The most distinctive residue of this site is an arginine on a target helix, a fixed positive charge with a phenylalanine next to it in sequence. The target is a pyridoxamine 5'-phosphate oxidase putative domain-containing protein from Gammaproteobacteria, and the binder is a nanobody. Every effect on binding described here was computed by a structure prediction model; none was measured at the bench.

Target sequence: MSEMLSIDRLRAESARFGTSPYLLTQGNDGRPHAVAVSIEWQGDRILTRTGTRSVANADARPLLSLLWPPIEAGGYSLIVDGDGCVIGSGADARISVTPTRGVLHRPDTSAASAARGCGSDCIPLLS

Starting nanobody sequence: QVQLQESGGGLVQPGGSLRLSCAASGTEGPLPHMGWYRQAPGKERELVASITFEDDTNYAESVEGRFTISRDNVKNTLYLQMNSLKPEDTAMYYCRDIVFGSWGQGTQVTVSS

Modelled complex:
């Protein structure tokens, strides 16, 4: 297994996908909440501005994800799981995300993909 | 922005060998999924071989056993070792960053007696 899984590799790939992913948070009713956000990296964390529902969700349930859709049809999505922490208050509130997992993902029905335990074509960047 | 530069193409007799190189610049370390494609006159580009930064490889049936894809993480370079070349391997060969879909300019391989 390659020793290239790292936050630095994740940051490098994230930069190529751009700064406009979707933030996925958990509401109290168990329904995923998804909103488009702008992000920036500061060190090993991802900062994002978002509305009051996403902030409340992250404060109550800090396990969250970021999703960058594919650049072209059939391409890879970038999926980052992380721990959220709300910084600041009121209109200045931000969510700081510490990534814990990052993966490039696209659908794949081959037997080789199933054997990798992903059920799809995936390339880990951080685990 | 990643830039890809191929080299190593040329004219070779059947049964001969060539090694193609693709230098990647504008990136911090190895790209997650890269590949070689080829396009013969009048045909669509086709995947020849691909490799992930975890060294998972895939080969087209027509080249398996004859071609070997590899990479050098220090030089940030992708290679294609082509052995036992046949006239049907004649094509323009392209390096590709598969995750983002970007291509190099291509290098011509011509196999003829």
């Amino acid at each position: 297994m390659s020793e290239m899984l790292s936050i630095d590799r994740l940051r490098a790939e994230s930069a190529r996908f751009g700064t406009s992913p979707y933030l996925l948070t958990q509401g109290n009713d168990g329904r995923p909440h998804a909103v488009a956000v702008s992000i920036e990296w500061q060190g090993d964390r991802i900062l994002t501005r978002t509305g009051t529902r996403s902030v409340a969700n992250a404060d109550a349930r800090p396990l969250l994800s970021l999703l960058w859709p594919p650049i072209e049809a059939g391409g890879y999505s970038l999926i980052v799981d992380g721990d959220g922490c709300v910084i600041g208050s009121g209109a200045d509130a931000r969510i700081s995300v510490t990534p814990t997992r990052g993966v490039l993902h696209r659908p794949d029905t081959s037997a080789a993909s199933a054997a990798r335990g992903c059920g799809s074509d995936c390339i880990p960047l951080l685990s | 922005q990643v830039q890809l530069q191929e080299s190593g193409g040329g004219l070779v007799q059947p049964g001969g060998s060539l090694r193609l190189s693709c230098a990647a610049s504008g990136t911090e370390g190895p790209l997650p999924h890269m590949g070689w494609y080829r396009q013969a006159p009048g045909k669509e580009r086709e995947l020849v071989a691909s490799i992930t930064f975890e060294d998972d490889t895939n080969y087209a049936e027509s080249v398996e056993g004859r071609f070997t894809i590899s990479r050098d993480n220090v030089k940030n370079t992708l290679y294609l070792q082509m052995n036992s070349l046949k006239p049907e391997d004649t094509a323009m060969y392209y390096c590709r960053d598969i995750v983002f879909g970007s291509w190099g300019q291509g290098t011509q391989v011509t196999v003829s007696s």

Binder numbering is sequential along the chain. The arginine is target R16, and its neighbour is F17. In the starting model, binder D97 in CDR3 formed a salt bridge with R16, while F100 packed against R16, F17 and I71. R96 paired with target E72. From CDR1, P32 covered E13, L104 and I123, and H33 hydrogen-bonded to Y76. F53 in CDR2 lay over M4, L5, R9, I123 and L125.

## Variant 1: I98E and F100L

This variant carried two CDR3 mutations, I98E and F100L. The modelled interface improved greatly, and both became part of the parent sequence. Position 98 made only slight contact with target Y76 and R106, before and after. L100 kept the neighbours F100 had: R16, F17 and I71. The listed contacts therefore did not explain the gain, nor did they show which mutation mattered.

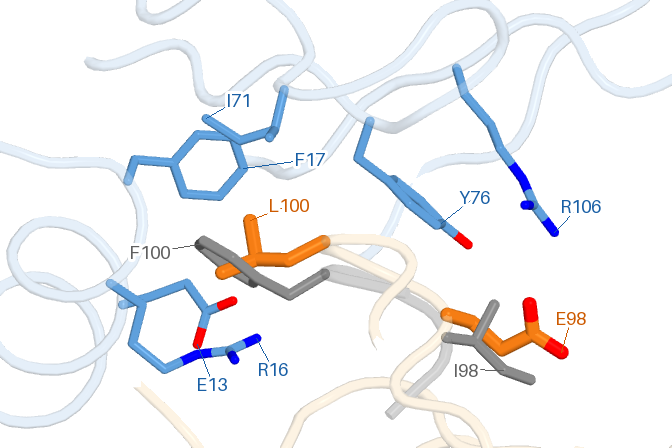
I98E and F100L in CDR3, near target R16, F17, I71, Y76 and R106, with the old side chains gray, the new ones orange and the target's residues blue. Here and below, any dashes link polar atoms that lie close in one sampled model; the description keeps to bonds found in a majority of the models.

## Variant 2: E54L and D97Y

E54L in CDR2 was paired with D97Y in CDR3. The modelled interface deteriorated severely, with no reliable placement of the binder, so the parent sequence stood. E54 had only grazed M1, L5 and P124, whereas D97 held the salt bridge to R16. Tyrosine has no negative charge to offer that arginine, which probably contributed, though E54L could not be cleared.

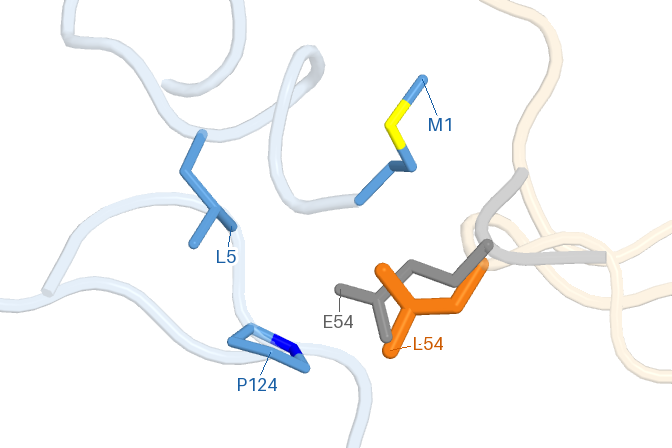
E54L laid onto the parent's pose, near target M1, L5 and P124.

## Variant 3: G29S and L31W

Two CDR1 mutations, G29S and L31W, were made together. The modelled interface deteriorated, and neither was kept. S29 gained a hydrogen bond to target E13, and W31 packed on R9, but the whole pose shifted. P30 lost its packing on M4 and its backbone hydrogen bond to R9, and P32 lost L104. New CDR3 hydrogen bonds appeared at R96, V99 and L100. One reading is that the bulky tryptophan fitted only by displacing its neighbours, at a cost the new bonds did not cover.

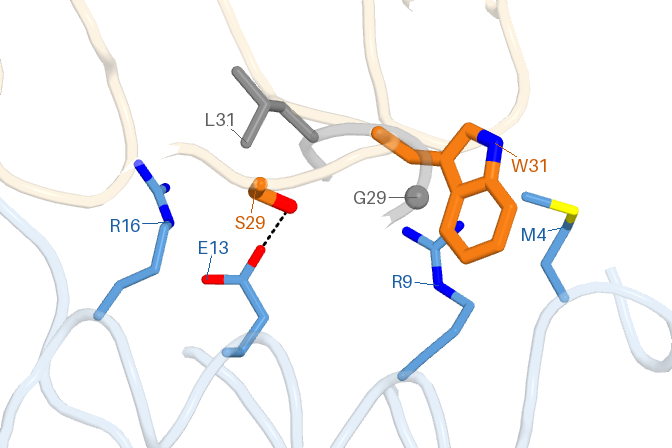
G29S and L31W in CDR1, near target M4, R9, E13 and R16.

## Variant 4: E28M and G101V

E28M, at the start of CDR1, came with G101V in CDR3. The modelled interface deteriorated, leaving the parent sequence unchanged. The backbone hydrogen bond from position 28 to target R9 disappeared, and M28 merely brushed A12 and R16. V101 packed on E72 and G74, where glycine had made little contact. Valine's greasy side chain had a charged neighbour there, perhaps a poor match. P32 also exchanged its contacts with E13 and L104 for one with R16.

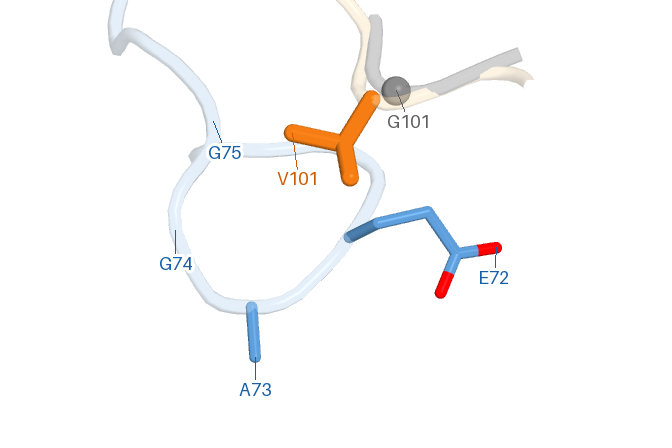
G101V in CDR3, near target E72, A73, G74 and G75.

## Variant 5: P30Q and L100Y

The mutations here were P30Q in CDR1 and L100Y in CDR3. A severe deterioration of the modelled interface followed, without a dependable pose, and both were dropped. P30 had packed on M4 and made a backbone hydrogen bond to R9; L100 had packed on R16, F17 and I71. Tyrosine brought more bulk and a polar hydroxyl to a spot filled by a compact, greasy leucine, which may have suited it less. The share owed to P30Q remained unknown.

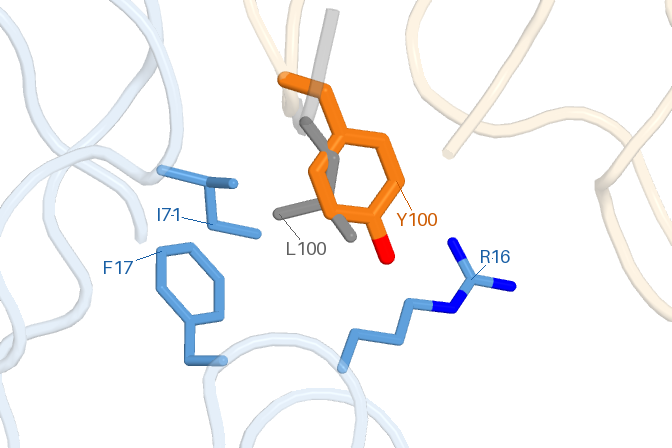
L100Y in CDR3, near target R16, F17 and I71.

## Variant 6: G29Y and D55G

G29Y in CDR1 was combined with D55G in CDR2. The modelled interface improved, and both mutations entered the parent sequence. G29 had only touched R9, while Y29 packed on D8, R9 and A12 along the target's helix. The aromatic ring probably supplied contact surface that glycine lacks. Position 55 had no steady target contact either way, so any effect of D55G was not visible at the interface.

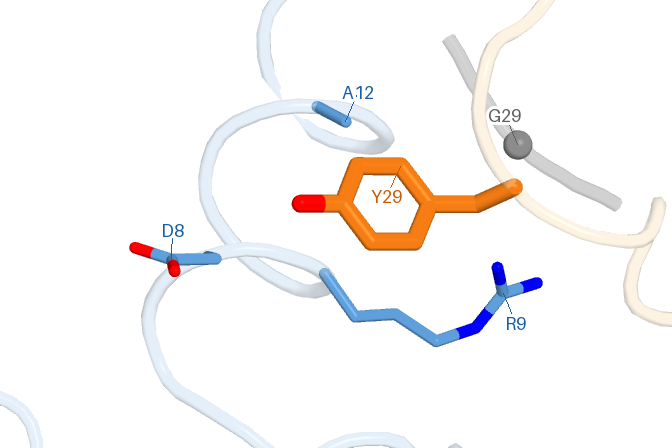
G29Y in CDR1, near target D8, R9 and A12.

## Variant 7: D97E and L100W

Two CDR3 mutations, D97E and L100W, were tested together. The modelled interface deteriorated severely, its pose no longer reliable, and the parent sequence was retained. Glutamate keeps the negative charge that D97 directed at R16, but on a longer side chain. Tryptophan is much larger than the leucine that packed on R16, F17 and I71. Altered size at either position may have upset the fit; the pair could not be separated.

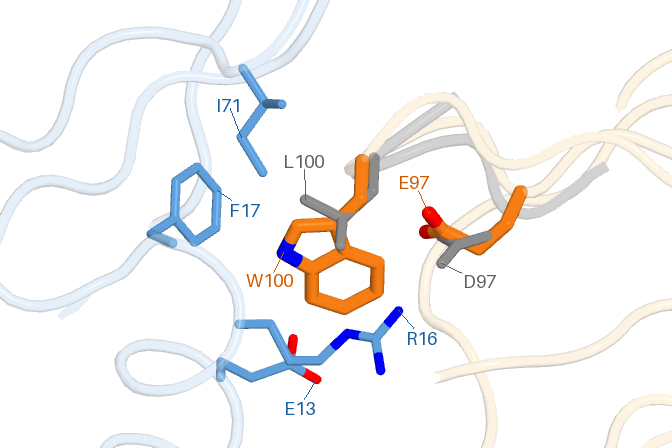
D97E and L100W in CDR3, near target E13, R16, F17 and I71.

## Variant 8: V99I and G101R

V99I and G101R both fell in CDR3. The modelled interface held about level, and the parent sequence stayed in place. I99 kept V99's packing on F17, Y76 and L104 and added a backbone-to-backbone hydrogen bond with Y76. R101 packed on E72, G74 and G75, and its side chain hydrogen-bonded to the backbone of A73. Meanwhile, R96 lost its salt bridge with E72. The new contacts may simply have offset that loss, with two arginines now close to one glutamate.

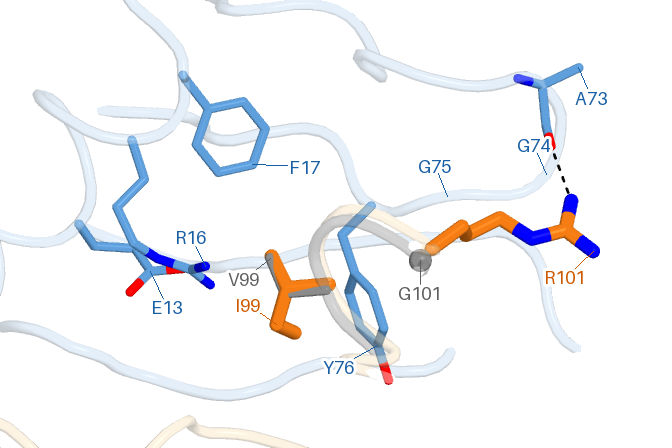
V99I and G101R in CDR3, near target F17, E72-side neighbours A73, G74 and G75, and Y76.

## Variant 9: Y29S, F53V and D97N

This variant joined Y29S in CDR1, F53V in CDR2 and D97N in CDR3. The modelled interface deteriorated severely and its pose became unreliable; none of the three was kept. Y29 had packed on D8, R9 and A12, F53 on M4, R9, I123 and L125, and D97 had paired with R16. Two large aromatic side chains shrank and a negative charge vanished, all plausible losses, but their shares could not be divided.

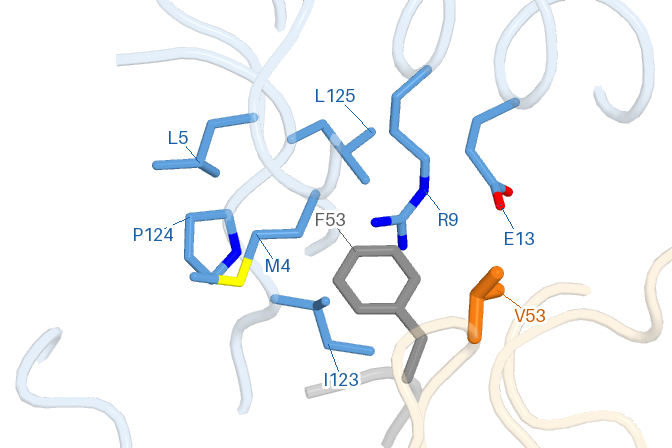
F53V in CDR2, near target M4, R9, I123 and L125.

## Variant 10: P32G and G101S

P32G in CDR1 was made alongside G101S in CDR3. The result was a severe deterioration of the modelled interface, with the binder's placement uncertain, and the parent sequence remained. P32 had packed on R9, E13, L104 and I123, while G101 had only skimmed E72. Glycine has no side chain to cover that surface, so P32G was the likelier source of trouble, though not a proven one.

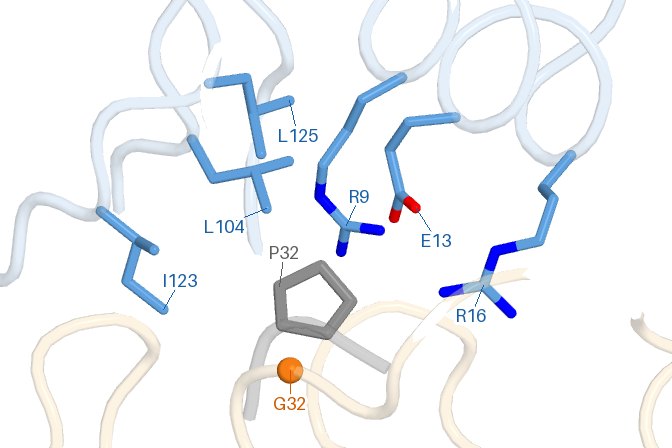
P32G laid onto the parent's pose, near target R9, E13, L104 and I123.

## Variant 11: E54D, D56R and E98I

E54D and D56R in CDR2 were joined by E98I in CDR3, which restored the starting residue. The modelled interface improved, and all three passed into the parent sequence. D54 made only light contact with M4, in place of E54's light contact with L5 and P124. Position 98 still just reached Y76 and R106. The clearest change was at 56: aspartate had no steady target contact, whereas the side chain of R56 hydrogen-bonded to the backbone of C122. That longer, hydrogen-bonding side chain may have helped, but no variant isolated it.

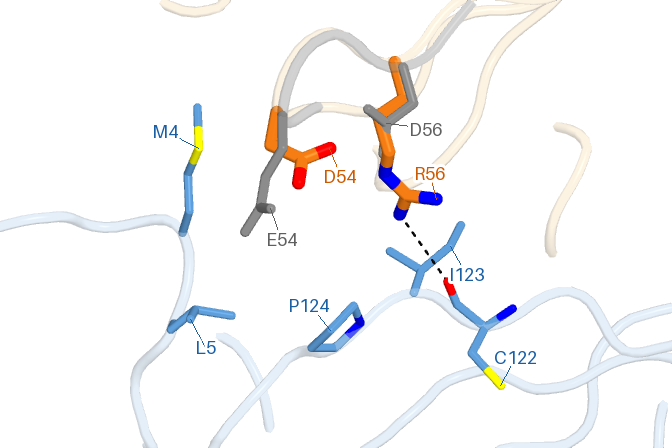
E54D and D56R in CDR2, near target M4, L5, C122 and P124.

## Variant 12: Y29Q, D97Q and L100V

Here Y29Q in CDR1 accompanied D97Q and L100V in CDR3. The modelled interface deteriorated severely, again without a trustworthy pose, and the parent sequence carried on. Y29's packing on D8, R9 and A12, D97's salt bridge to R16 and L100's packing on R16 and F17 were all put at risk. Glutamine is neutral, so at position 97 it could not replace the charge pairing. The other two mutations may have added to the damage.

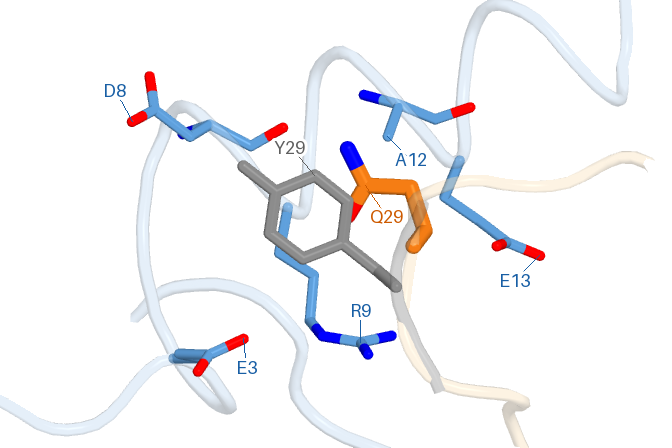
Y29Q laid onto the parent's pose, near target D8, R9 and A12.

## Variant 13: P32Y and F53I

P32Y in CDR1 and F53I in CDR2 were tried as a pair. The modelled interface deteriorated severely, no firm pose emerged, and both were discarded. P32 had packed on E13, L104 and I123, and F53 on M4, R9, I123 and L125. Tyrosine is far bulkier than proline, and isoleucine lacks phenylalanine's flat ring; either mismatch could have contributed.

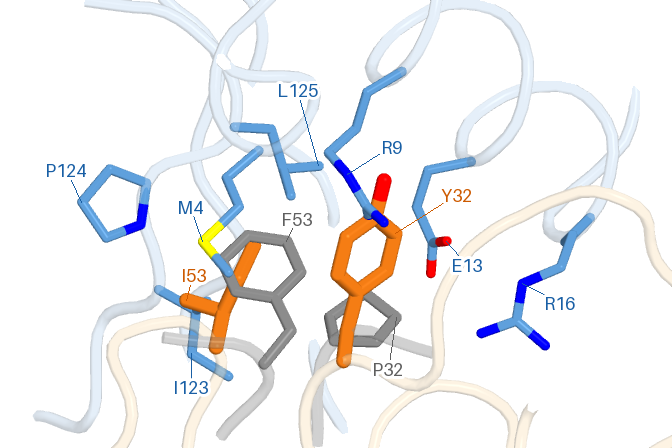
P32Y and F53I laid onto the parent's pose, near target M4, E13, I123 and L125.

## Variant 14: Y29D, F53V and T57I

Y29D in CDR1 was combined with F53V and T57I in CDR2. The modelled interface deteriorated, though less drastically than in the preceding variant, and the parent sequence was kept. D29 packed only on A12, losing D8 and R9, and V53 was left with slight contact to M4 and R9. Position 57 had no steady target contact before or after. The smaller side chains at 29 and 53 probably covered too little of the target.

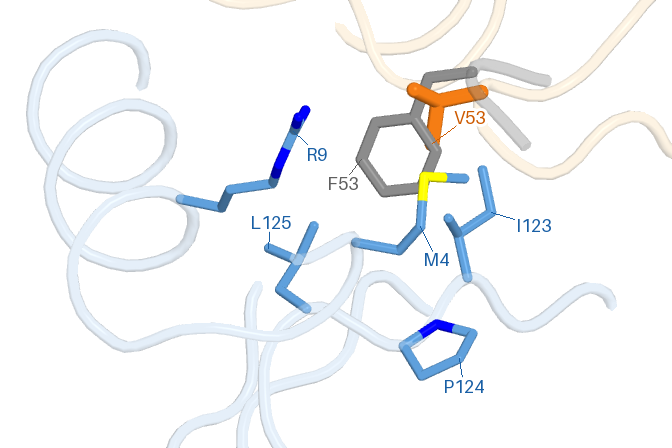
F53V in CDR2, near target M4, R9, I123 and L125.

## Variant 15: Y29S and I98S

Y29S in CDR1 came with I98S in CDR3. The modelled interface deteriorated severely, and neither mutation was adopted. Y29 had packed on D8, R9 and A12; S29 only brushed R9 and A12. S98 kept the same faint contacts with Y76 and R106 as I98. The visible loss was thus at 29, where a small polar side chain could not match the tyrosine's surface, although a contribution from I98S could not be excluded.

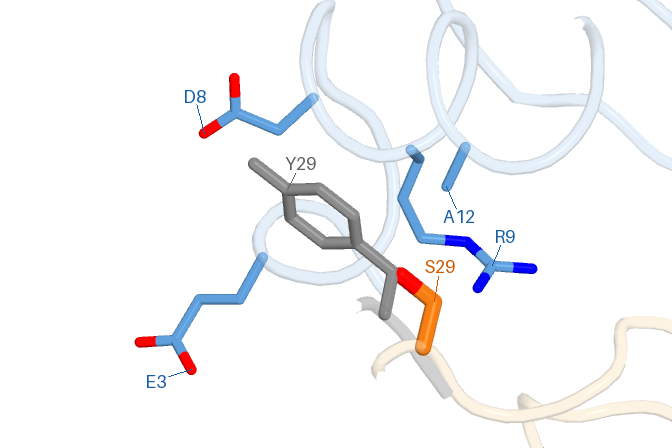
Y29S in CDR1, near target D8, R9 and A12.

## Variant 16: L31Y and L100K

L31Y in CDR1 was paired with L100K in CDR3. The modelled interface deteriorated severely, its pose was unreliable, and the parent sequence persisted. L31 had only touched R16, but L100 had packed on both R16 and F17. Lysine would bring a positive charge towards the positive R16, a likely source of repulsion.

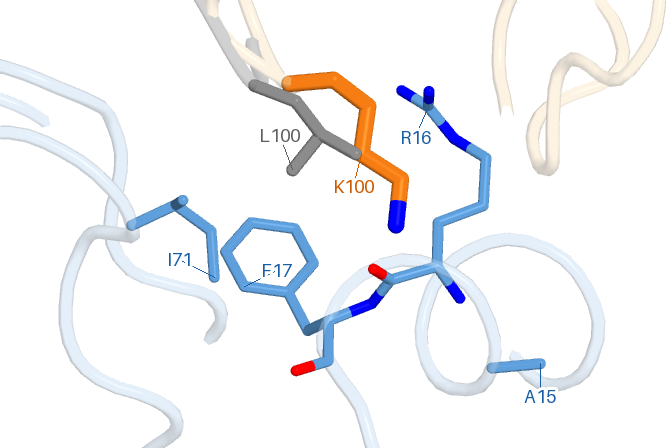
L100K laid onto the parent's pose, near target R16, F17 and I71.

## Variant 17: Y29L, P32A and D97S

Y29L and P32A in CDR1 were joined by D97S in CDR3. The modelled interface deteriorated severely, with no settled pose, and none was carried forward. Y29 had packed on D8, R9 and A12, P32 on E13, L104 and I123, and D97 had paired with R16. Serine cannot supply the missing charge, and alanine offers less surface than proline; the contribution of each mutation stayed unresolved.

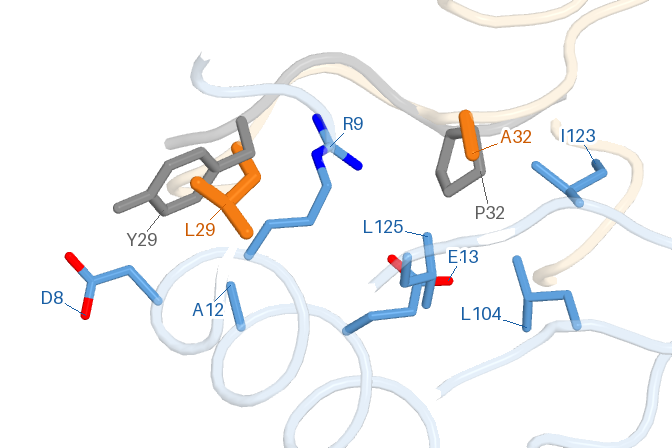
Y29L and P32A laid onto the parent's pose, near target D8, R9, A12, E13, L104 and I123.

## The final design

The overall best was the sequence from variant 11. It differed from the start by G29Y, E54D, D55G, D56R and F100L, and its modelled interface was greatly improved over the starting one.

Final nanobody sequence: QVQLQESGGGLVQPGGSLRLSCAASGTEYPLPHMGWYRQAPGKERELVASITFDGRTNYAESVEGRFTISRDNVKNTLYLQMNSLKPEDTAMYYCRDIVLGSWGQGTQVTVSS

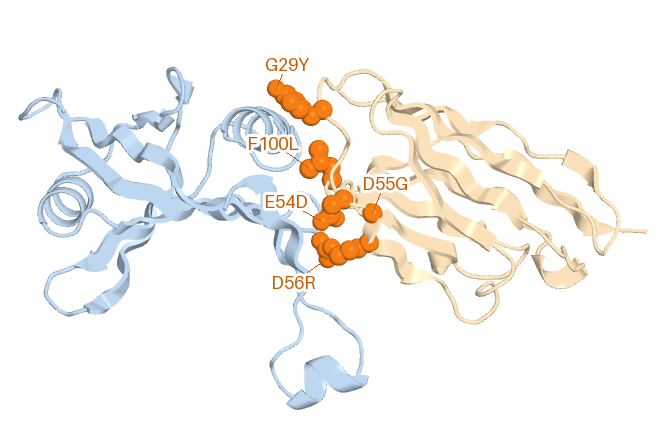
The whole final complex, with the target pale blue, the binder pale orange and the side chains that differ from the start shown as orange spheres.

## What this target wants from a binder

The predictions favored a negative charge facing target R16, and specifically aspartate at binder position 97. Tyrosine, glutamate, asparagine, glutamine and serine there all accompanied severe deterioration, though always alongside other mutations. Beside it, position 100 favored leucine against R16 and F17. Phenylalanine was workable in the start, while tyrosine, tryptophan, valine and lysine all appeared in failing combinations.

On the helix bearing D8, R9 and A12, tyrosine at position 29 was favored over serine, glutamine, aspartate and leucine, with the clearest contact evidence for serine's shortfall. Proline at 32 suited E13, L104 and I123; glycine, alanine and tyrosine were poor prospects. Phenylalanine at 53 was the best-supported choice over M4, R9, I123 and L125, since valine and isoleucine came only with losses.

Arginine at 56 was a promising partner for the backbone of C122, but its benefit was never separated from E54D and E98I. R96 pairing with E72 and H33 bonding to Y76 persisted in the final model, though neither residue was itself mutated. Position 99 appeared to accept valine or isoleucine. The predictions advised most strongly against shrinking the contacts at 29, 32 and 53, removing the charge at 97, or placing a positive charge at 100.